Substitutions in a minibinder against RimM

The target was ribosome maturation factor RimM from Bacillota, possibly a single domain of it: MKKEFLETGKIVSTHGLHGEVKILPWADSPEFLLEFDRVFLGKREYAVEDARVQKTCVLMKLEGIDTVEDAAKLRDQVVFISREDIELEEGAIFIQDLLHLPVLDESGAELGKLQEVISTGANDVFYVKGAHEYMIPAVPEFVLERNIDEGFIRVRLIEGMQTDAL

The starting design was a 76-residue minibinder: SITAEELINFLYALREALEYLIKKELIRENGGKDIEIHIKSKLEIEVYKDYVKGIITYELEDGTIIRIIVRPPIIN

In silico complex, binder last:
């Protein structure tokens, strides 16, 4: 089941004198945060008045947060976005939605759960941990189904993928 | 079907992913300190009719050698 709100980063400092905050994004691309015109901190919604990337962080001006004193009060808060604000290409899936899902082989036997997605120069790799450990390239030849609605991932195993047997 | 090319790509990804995990474990063994870990790795590939053989070699900073041999099958 999908969460209605997604964690996307954390406020780590203030920026400037006019209420900007510096957000460390948890997504691979800080530019993702530039797509949203509102964010949520705790129970409160804030309109985004301006946002820009600074290296690996995002500098953001929130409505009503106008001084460094205002911005400082927000330090360490987790930044959320609403799923309804996300515009994804058809079939696109967030890695956050796949983490910890059961991973099944072609026969339906559970291999374990998706522990981590590891970036490589060529392909992402699904690190699966259960009774054994597996490294599975996240490509269609090996990842056959990503079923968020039913809550599982189905894969094709080949020799060499079980890393605790290496 | 699974081709030799797909297996070669898998082997390159496997070398990088295992290197990542080795570094992560070494950092954990050193108390999680923010230190630079250097690992030398190489991948040697031999293509056969029915499988691709990968030999992955890691050399750790203390001179430890880890060699991993995998033979994923070509499936027609």
């Amino acid at each position: 089941m999908k969460k209605e709100f997604l964690e996307t980063g954390k406020i780590v400092s203030t920026h400037g004198l006019h209420g900007e905050v510096k957000i460390l994004p948890w997504a691979d691309s800080p530019e993702f945060l530039l797509e949203f015109d509102r964010v949520f901190l705790g129970k409160r919604e804030y309109a985004v008045e301006d946002a820009r990337v600074q290296k690996t962080c995002v500098l953001m001006k929130l409505e009503g947060i106008d001084t460094v004193e205002d911005a400082a009060k927000l330090r360490d808060q987790v930044v959320f976005i609403s799923r309804e604000d996300i515009e994804l290409e058809e079939g696109a899936i967030f890695i956050q939605d796949l983490l910890h899902l059961p991973v099944l082989d072609e026969s339906g036997a559970e291999l374990g759960k998706l522990q981590e997605v590891i970036s490589t120069g060529a392909n992402d790799v699904f690190y699966v941990k259960g009774a054994h450990e597996y490294m599975i390239p996240a490509v269609p030849e090996f990842v056959l189904e990503r079923n968020i609605d039913e809550g599982f991932i189905r894969v094709r195993l080949i020799e060499g993928m079980q890393t605790d047997a290496l | 079907s699974i081709t030799a090319e797909e297996l070669i790509n898998f082997l390159y990804a496997l070398r990088e992913a295992l290197e990542y995990l080795i570094k992560k474990e070494l950092i954990r063994e050193n108390g999680g300190k923010d230190i630079e870990i250097h690992i030398k790795s190489k991948l040697e590939i031999e293509v056969y009719k029915d499988y691709v053989k990968g030999i992955i070699t890691y050399e750790l900073e203390d001179g430890t050698i880890i060699r991993i041999i995998v033979r994923p099958p070509i499936i027609n």

Nothing was tested at the bench; all structures and effects on binding are model predictions.

1. Introducing F10Y into the starting design, the first baseline, brought a predicted decline in binding. On the binder's first helix, F10 had rested against target residues P137, I158, G160 and M161. Tyrosine hydrogen-bonded to the backbone of M135 and G160, but of the old packing it kept only P137. The new bonds apparently did not repay the loss of nonpolar contact, and F10 stayed.

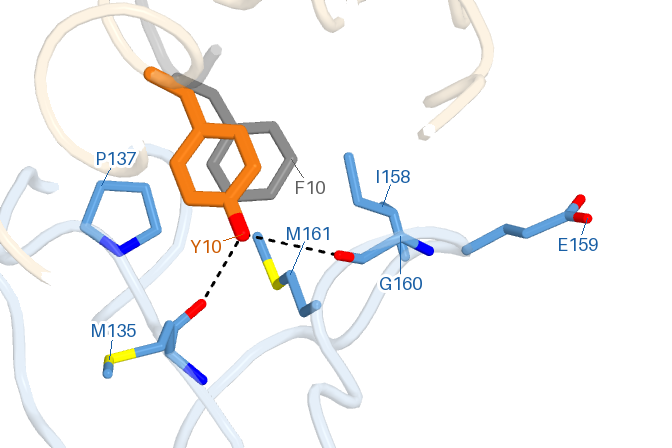
F10Y near target M135, P137, I158, G160 and M161, with the old side chain gray, the new one orange and target residues blue. Each close-up shows one of several predicted models, with close polar atoms joined by dashes; the text counts only contacts that most of the models share.

2. Mutant Y20G+R71N behaved in the model as a weaker binder than the baseline. Y20, further along the first helix, had hydrogen-bonded to the target's E116 and lain against E116 and I118. Glycine, which has no side chain and tends to destabilize helices, made no lasting contact. Position 71, on the binder's third strand, only grazed target E159 as either residue. Y20G was therefore the likelier cause, though it was not tested alone.

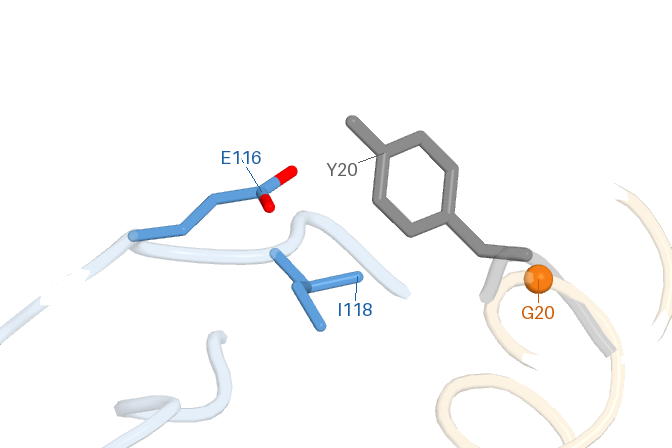
Y20G beside target E116 and I118.

3. Predicted affinity after L7F was sharply reduced. L7, in the first helix, had only brushed the target's I158, yet with phenylalanine the model could not place the binder reliably. So marginal a contact does not explain the drop. One possibility is that the larger ring disturbed the binder's own packing.

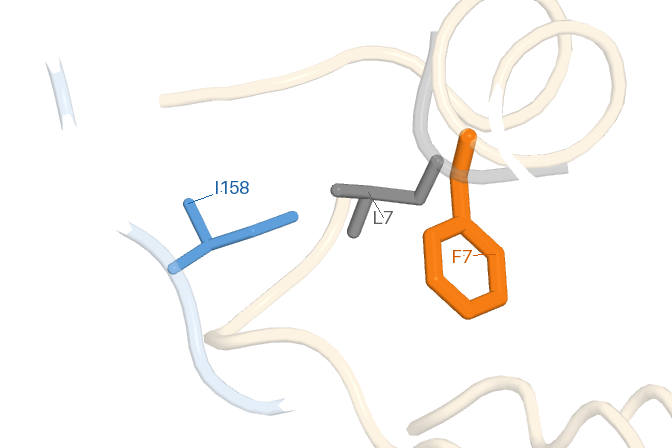
L7F near target I158.

4. With F10H+P72D came a predicted decline in binding. The smaller, more polar histidine held on to target P137 but let go of I158, G160 and M161. On the third strand, aspartate reached further than proline had, touching target I158 and hydrogen-bonding to the backbone of G160, while the binder's L18 lost contact with target T163. The effects could not be separated, but the pattern echoed F10Y and suggested that position 10 suited a nonpolar ring.

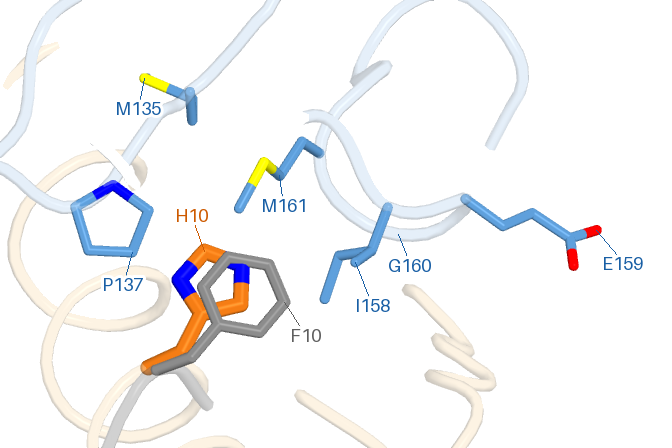
F10H near target M135, P137, I158, G160 and M161.

5. Mutant E6L+Y20K was predicted to be an improved binder and became the baseline. E6, early in the first helix, had sat close to the target's E141, one negative charge beside another. Leucine removed that pairing and nestled against both E141 and F142. K20 gave up the tyrosine's contacts with target E116 and I118 for a hydrogen bond to the backbone of S119, and the binder's I2 picked up target R156. Relief of charge repulsion was a plausible reason for the gain, but neither substitution could be credited on its own.

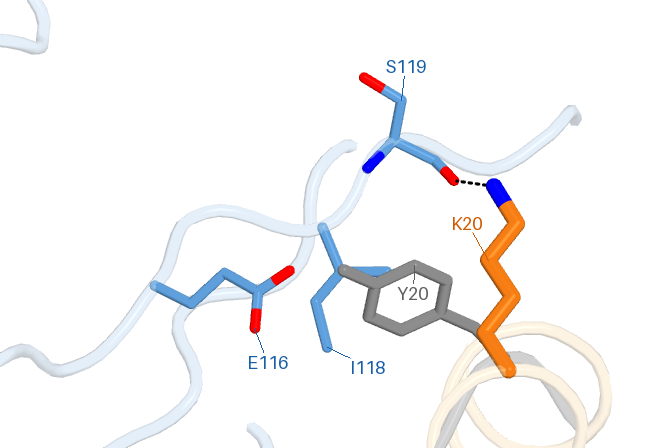
Y20K among target E116, I118 and S119.

6. Computed affinity after K20V+R71D was essentially unchanged. Valine traded the hydrogen bond to target S119 for nonpolar contact with I118. D71 remained at the fringe of target E159, which the binder's P73 now leaned on. The lysine's hydrogen bond thus seemed replaceable, at least in this pairing. With nothing gained, the baseline kept K20 and R71.

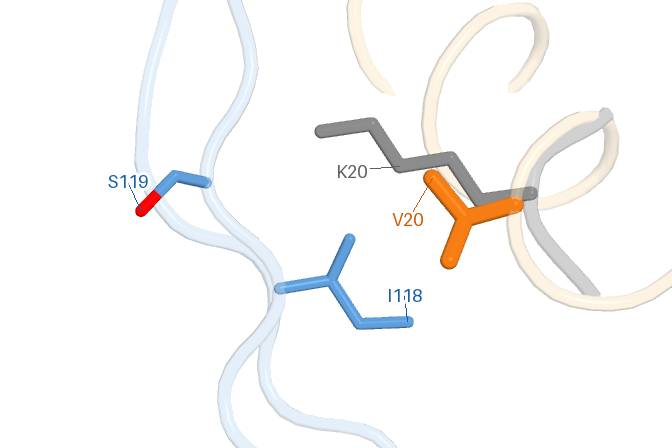
K20V beside target I118 and S119.

7. Introducing A17Q+L21Q led to a steep decline in predicted binding. These residues lay one turn apart on the first helix, A17 against target I118, V125 and M135, and L21 against Y127 and M135. The mutant had no dependable bound structure, so its contacts could not be read. Polar amides were probably a poor match for this largely hydrophobic surface, and glutamine may also have been too long for the space that alanine filled.

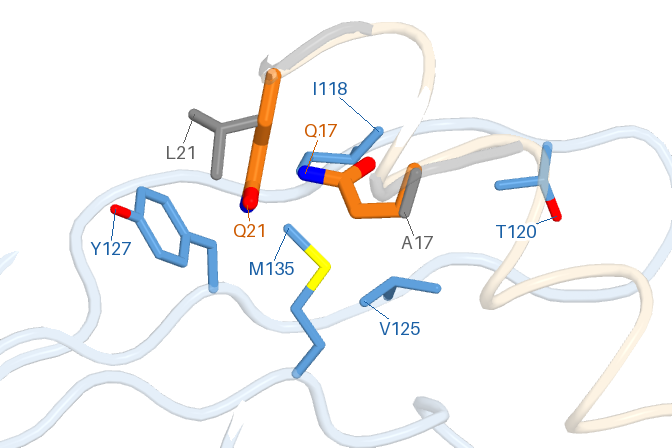
A17Q+L21Q laid onto the earlier design's pose, with target I118, T120, V125, Y127 and M135.

8. Mutant L6I behaved in the model as the baseline's equal. Isoleucine met target E141 and F142 just as leucine had. Both side chains are uncharged and similar in size, so the site appeared indifferent to where the chain branched. L6 was retained.

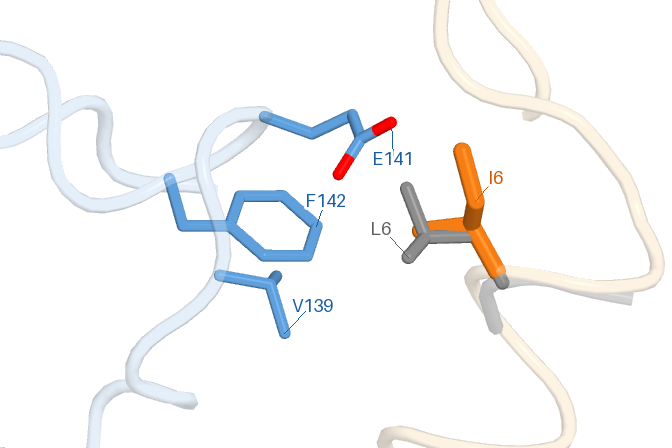
L6I near target V139, E141 and F142.

9. Predicted affinity after L6V+L18R stayed about level, and the baseline stood. The shorter valine still reached target E141 and F142. In the middle of the first helix, arginine kept leucine's contacts with target M135 and T163, presumably using the hydrocarbon part of its side chain while its charge faced solvent. Elsewhere, the binder's F10 gained target I158, the backbone of R71 hydrogen-bonded to target E159, and I2 lost target R156, with no clear net effect.

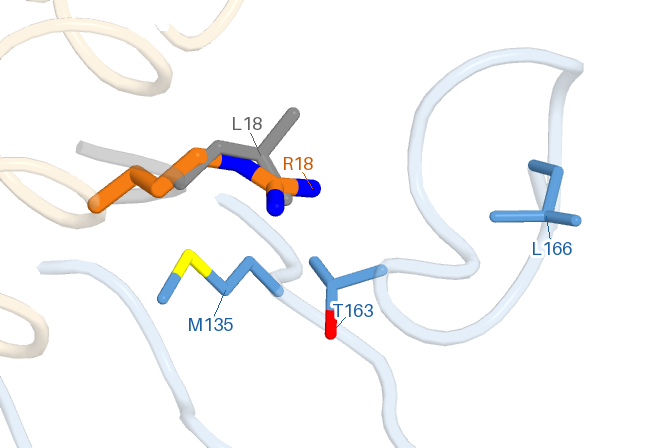
L18R near target M135, T163 and L166.

10. Introducing A17L+L18W produced a large predicted loss of binding. A17 had fitted against target I118, V125 and M135, with L18 beside it on M135 and T163; after the change, no reliable complex emerged. Both replacements were hydrophobic, which pointed to bulk as the problem. Since position 18 had accommodated a long arginine, crowding at 17 was the stronger suspect, although a rigid tryptophan could also have interfered.

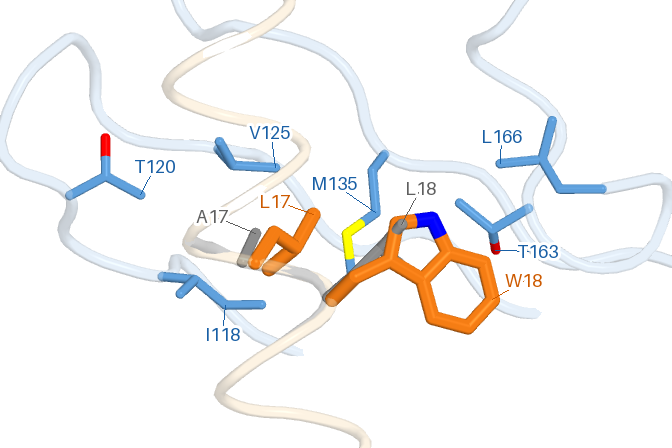
A17L+L18W laid onto the earlier design's pose, with target I118, T120, V125, M135, T163 and L166.

11. Mutant R71Y was modelled as a binder equivalent to the baseline and was not adopted. Tyrosine only skimmed target E159, as arginine, asparagine and aspartate had, and the binder's I2 lost target R156. This single substitution suggested that the side chain at 71 contributed little, strengthening the case that glycine had caused the decline in Y20G+R71N.

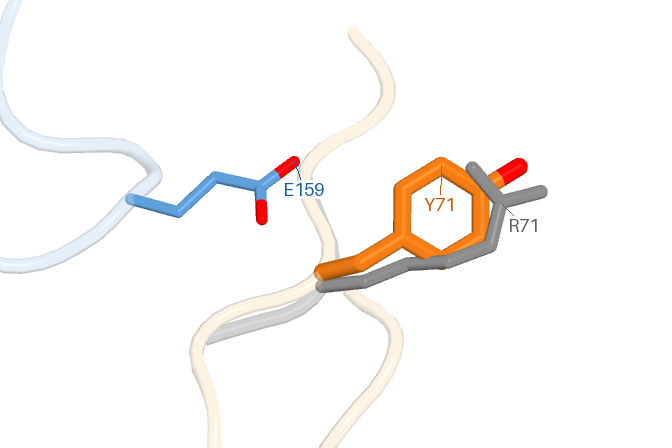
R71Y near target E159.

12. Expected affinity after L14T+A17K was greatly reduced. L14 had covered target M135 from the first helix, one turn before A17, and the model found no trustworthy placement for the mutant. Threonine offered less nonpolar surface and suits helices less well, while lysine brought length and charge to the hydrophobic patch at target I118, V125 and M135. Either could have been responsible.

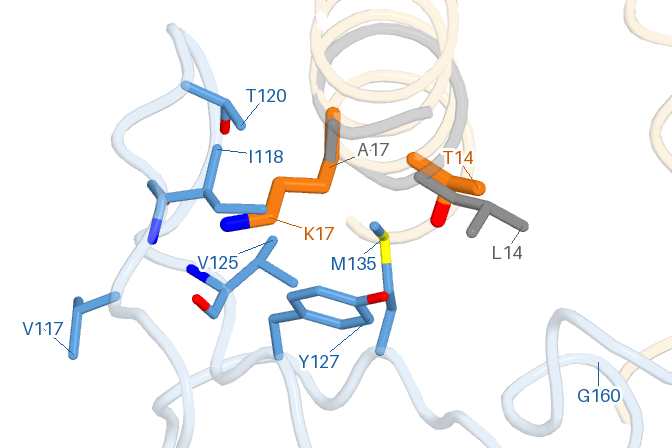
L14T+A17K laid onto the earlier design's pose, with target I118, T120, V125, Y127 and M135.

13. With K20F+P73K, the prediction was a decline in binding. Phenylalanine lost the hydrogen bond to target S119 and lay against E116 and I118, much as the original tyrosine had. On the third strand, P73 had lightly touched target I158 and E159, whereas lysine formed no stable contact despite the nearby negative charge. The binder's F10 gained target I158, but I2 came away from F142 and R156. The cost could not be assigned to either substitution.

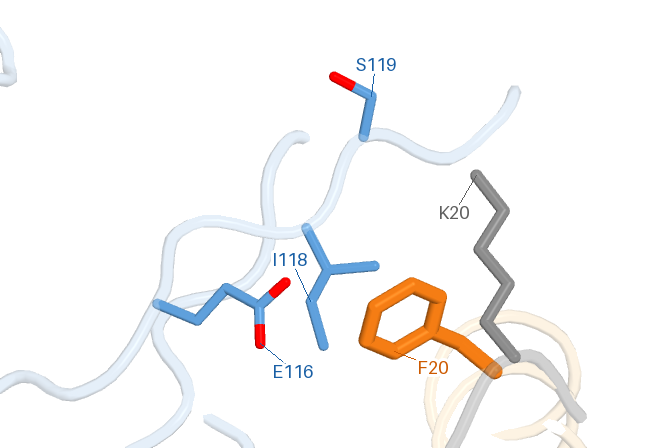
K20F among target E116, I118 and S119.

14. Mutant F10L+A17D behaved computationally as a severely compromised binder. F10 had been seated on target P137, G160 and M161, and A17 on I118, V125 and M135, but the mutant could not be positioned with confidence. Burying aspartate against nonpolar groups is generally costly, and leucine may have underfilled the ring's site. Position 17 had now figured repeatedly in large losses, though always alongside another substitution.

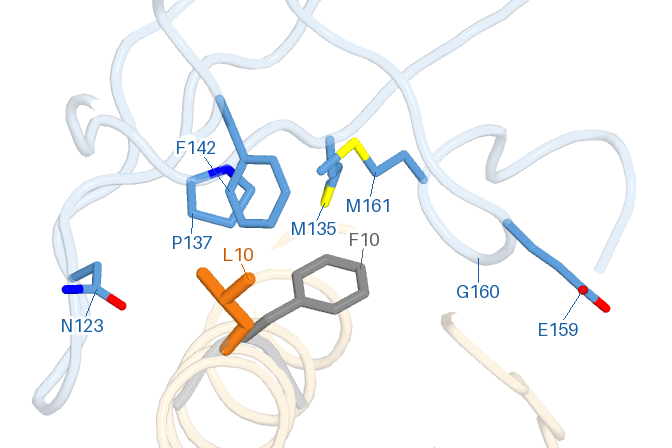
F10L laid onto the earlier design's pose, with target M135, P137, F142, G160 and M161.

15. Predicted affinity after P72L was improved, and this mutant became the baseline. Proline had barely reached target I158 and E159; leucine settled against G160, and the neighboring binder residue P73 now pressed on I158 and E159. The binder's F10 shifted from target G160 to M135, while A17 lost M135 and I2 lost R156. A nonpolar side chain can lie close against glycine's exposed backbone, and removing proline may have let the strand adjust. Contact alone was probably not enough, since aspartate had also reached this loop in the weaker F10H+P72D mutant.

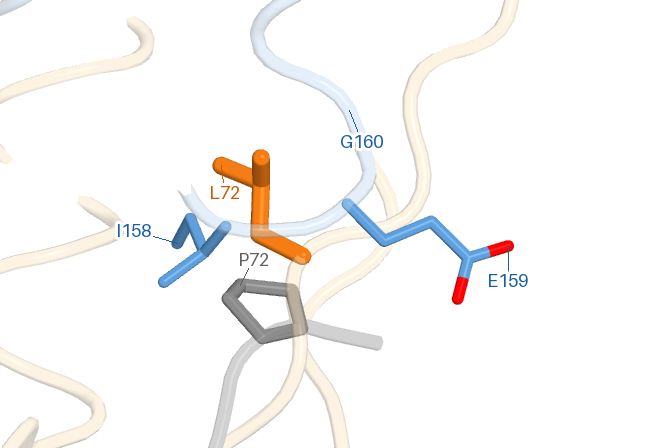
P72L beside target I158, E159 and G160.

16. Introducing P73M brought a predicted decline in binding, so the proline stayed. P73 had been lodged against target I158 and E159, and methionine kept no consistent contact, just as lysine had kept none earlier. One long side chain was nonpolar and the other charged, which suggested that proline's compact, rigid shape mattered more than polarity here.

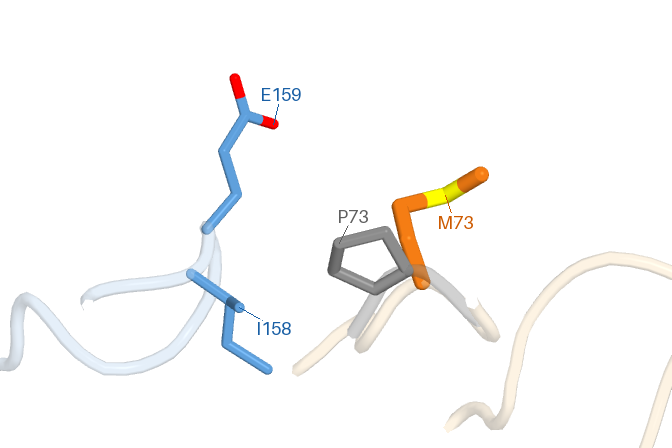
P73M beside target I158 and E159.

The best design carried E6L+Y20K+P72L, had a confidently modelled interface, and was predicted to bind far better than the start: SITAELLINFLYALREALEKLIKKELIRENGGKDIEIHIKSKLEIEVYKDYVKGIITYELEDGTIIRIIVRLPIIN

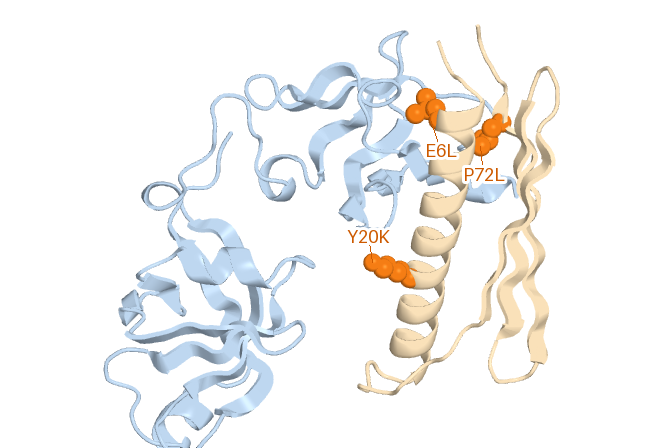
The final complex, with the target pale blue, the binder pale orange and side chains that differ from the start as orange spheres.

For this target, the predictions favor a helix with a nonpolar face. In the final model, binder F10 sat on target M135, P137 and M161, L14 on M135, A17 on I118 and V125, and L21 on I118, Y127 and M135. Phenylalanine was preferred to tyrosine at 10. Keeping alanine at 17 and leucine at 14 and 21 looks safest, although the evidence came only from paired substitutions.

Near the start of the helix, binder I2 and L6 met target F142, with L6 also on E141. The predictions favor an uncharged aliphatic residue at 6, where leucine, isoleucine and valine all served. Polar contacts lined the rest of the helix: binder E16 hydrogen-bonded to the backbone of target G121, K24 formed a salt bridge with E116, and K20 paired with D28 while touching I118 and bonding to the backbone of S119. E16 and K24 were never varied, and valine appeared acceptable at 20.

On the third strand, the predictions favor leucine at 72, joining binder V70 against target G160, and proline at 73 against I158 and E159. Position 71 was permissive, and 18 tolerated arginine. They argue against larger or charged residues at 17, polar rings at 10, phenylalanine at 7, long flexible side chains at 73 and, more tentatively, glycine at 20 or a negative charge beside the target's E141.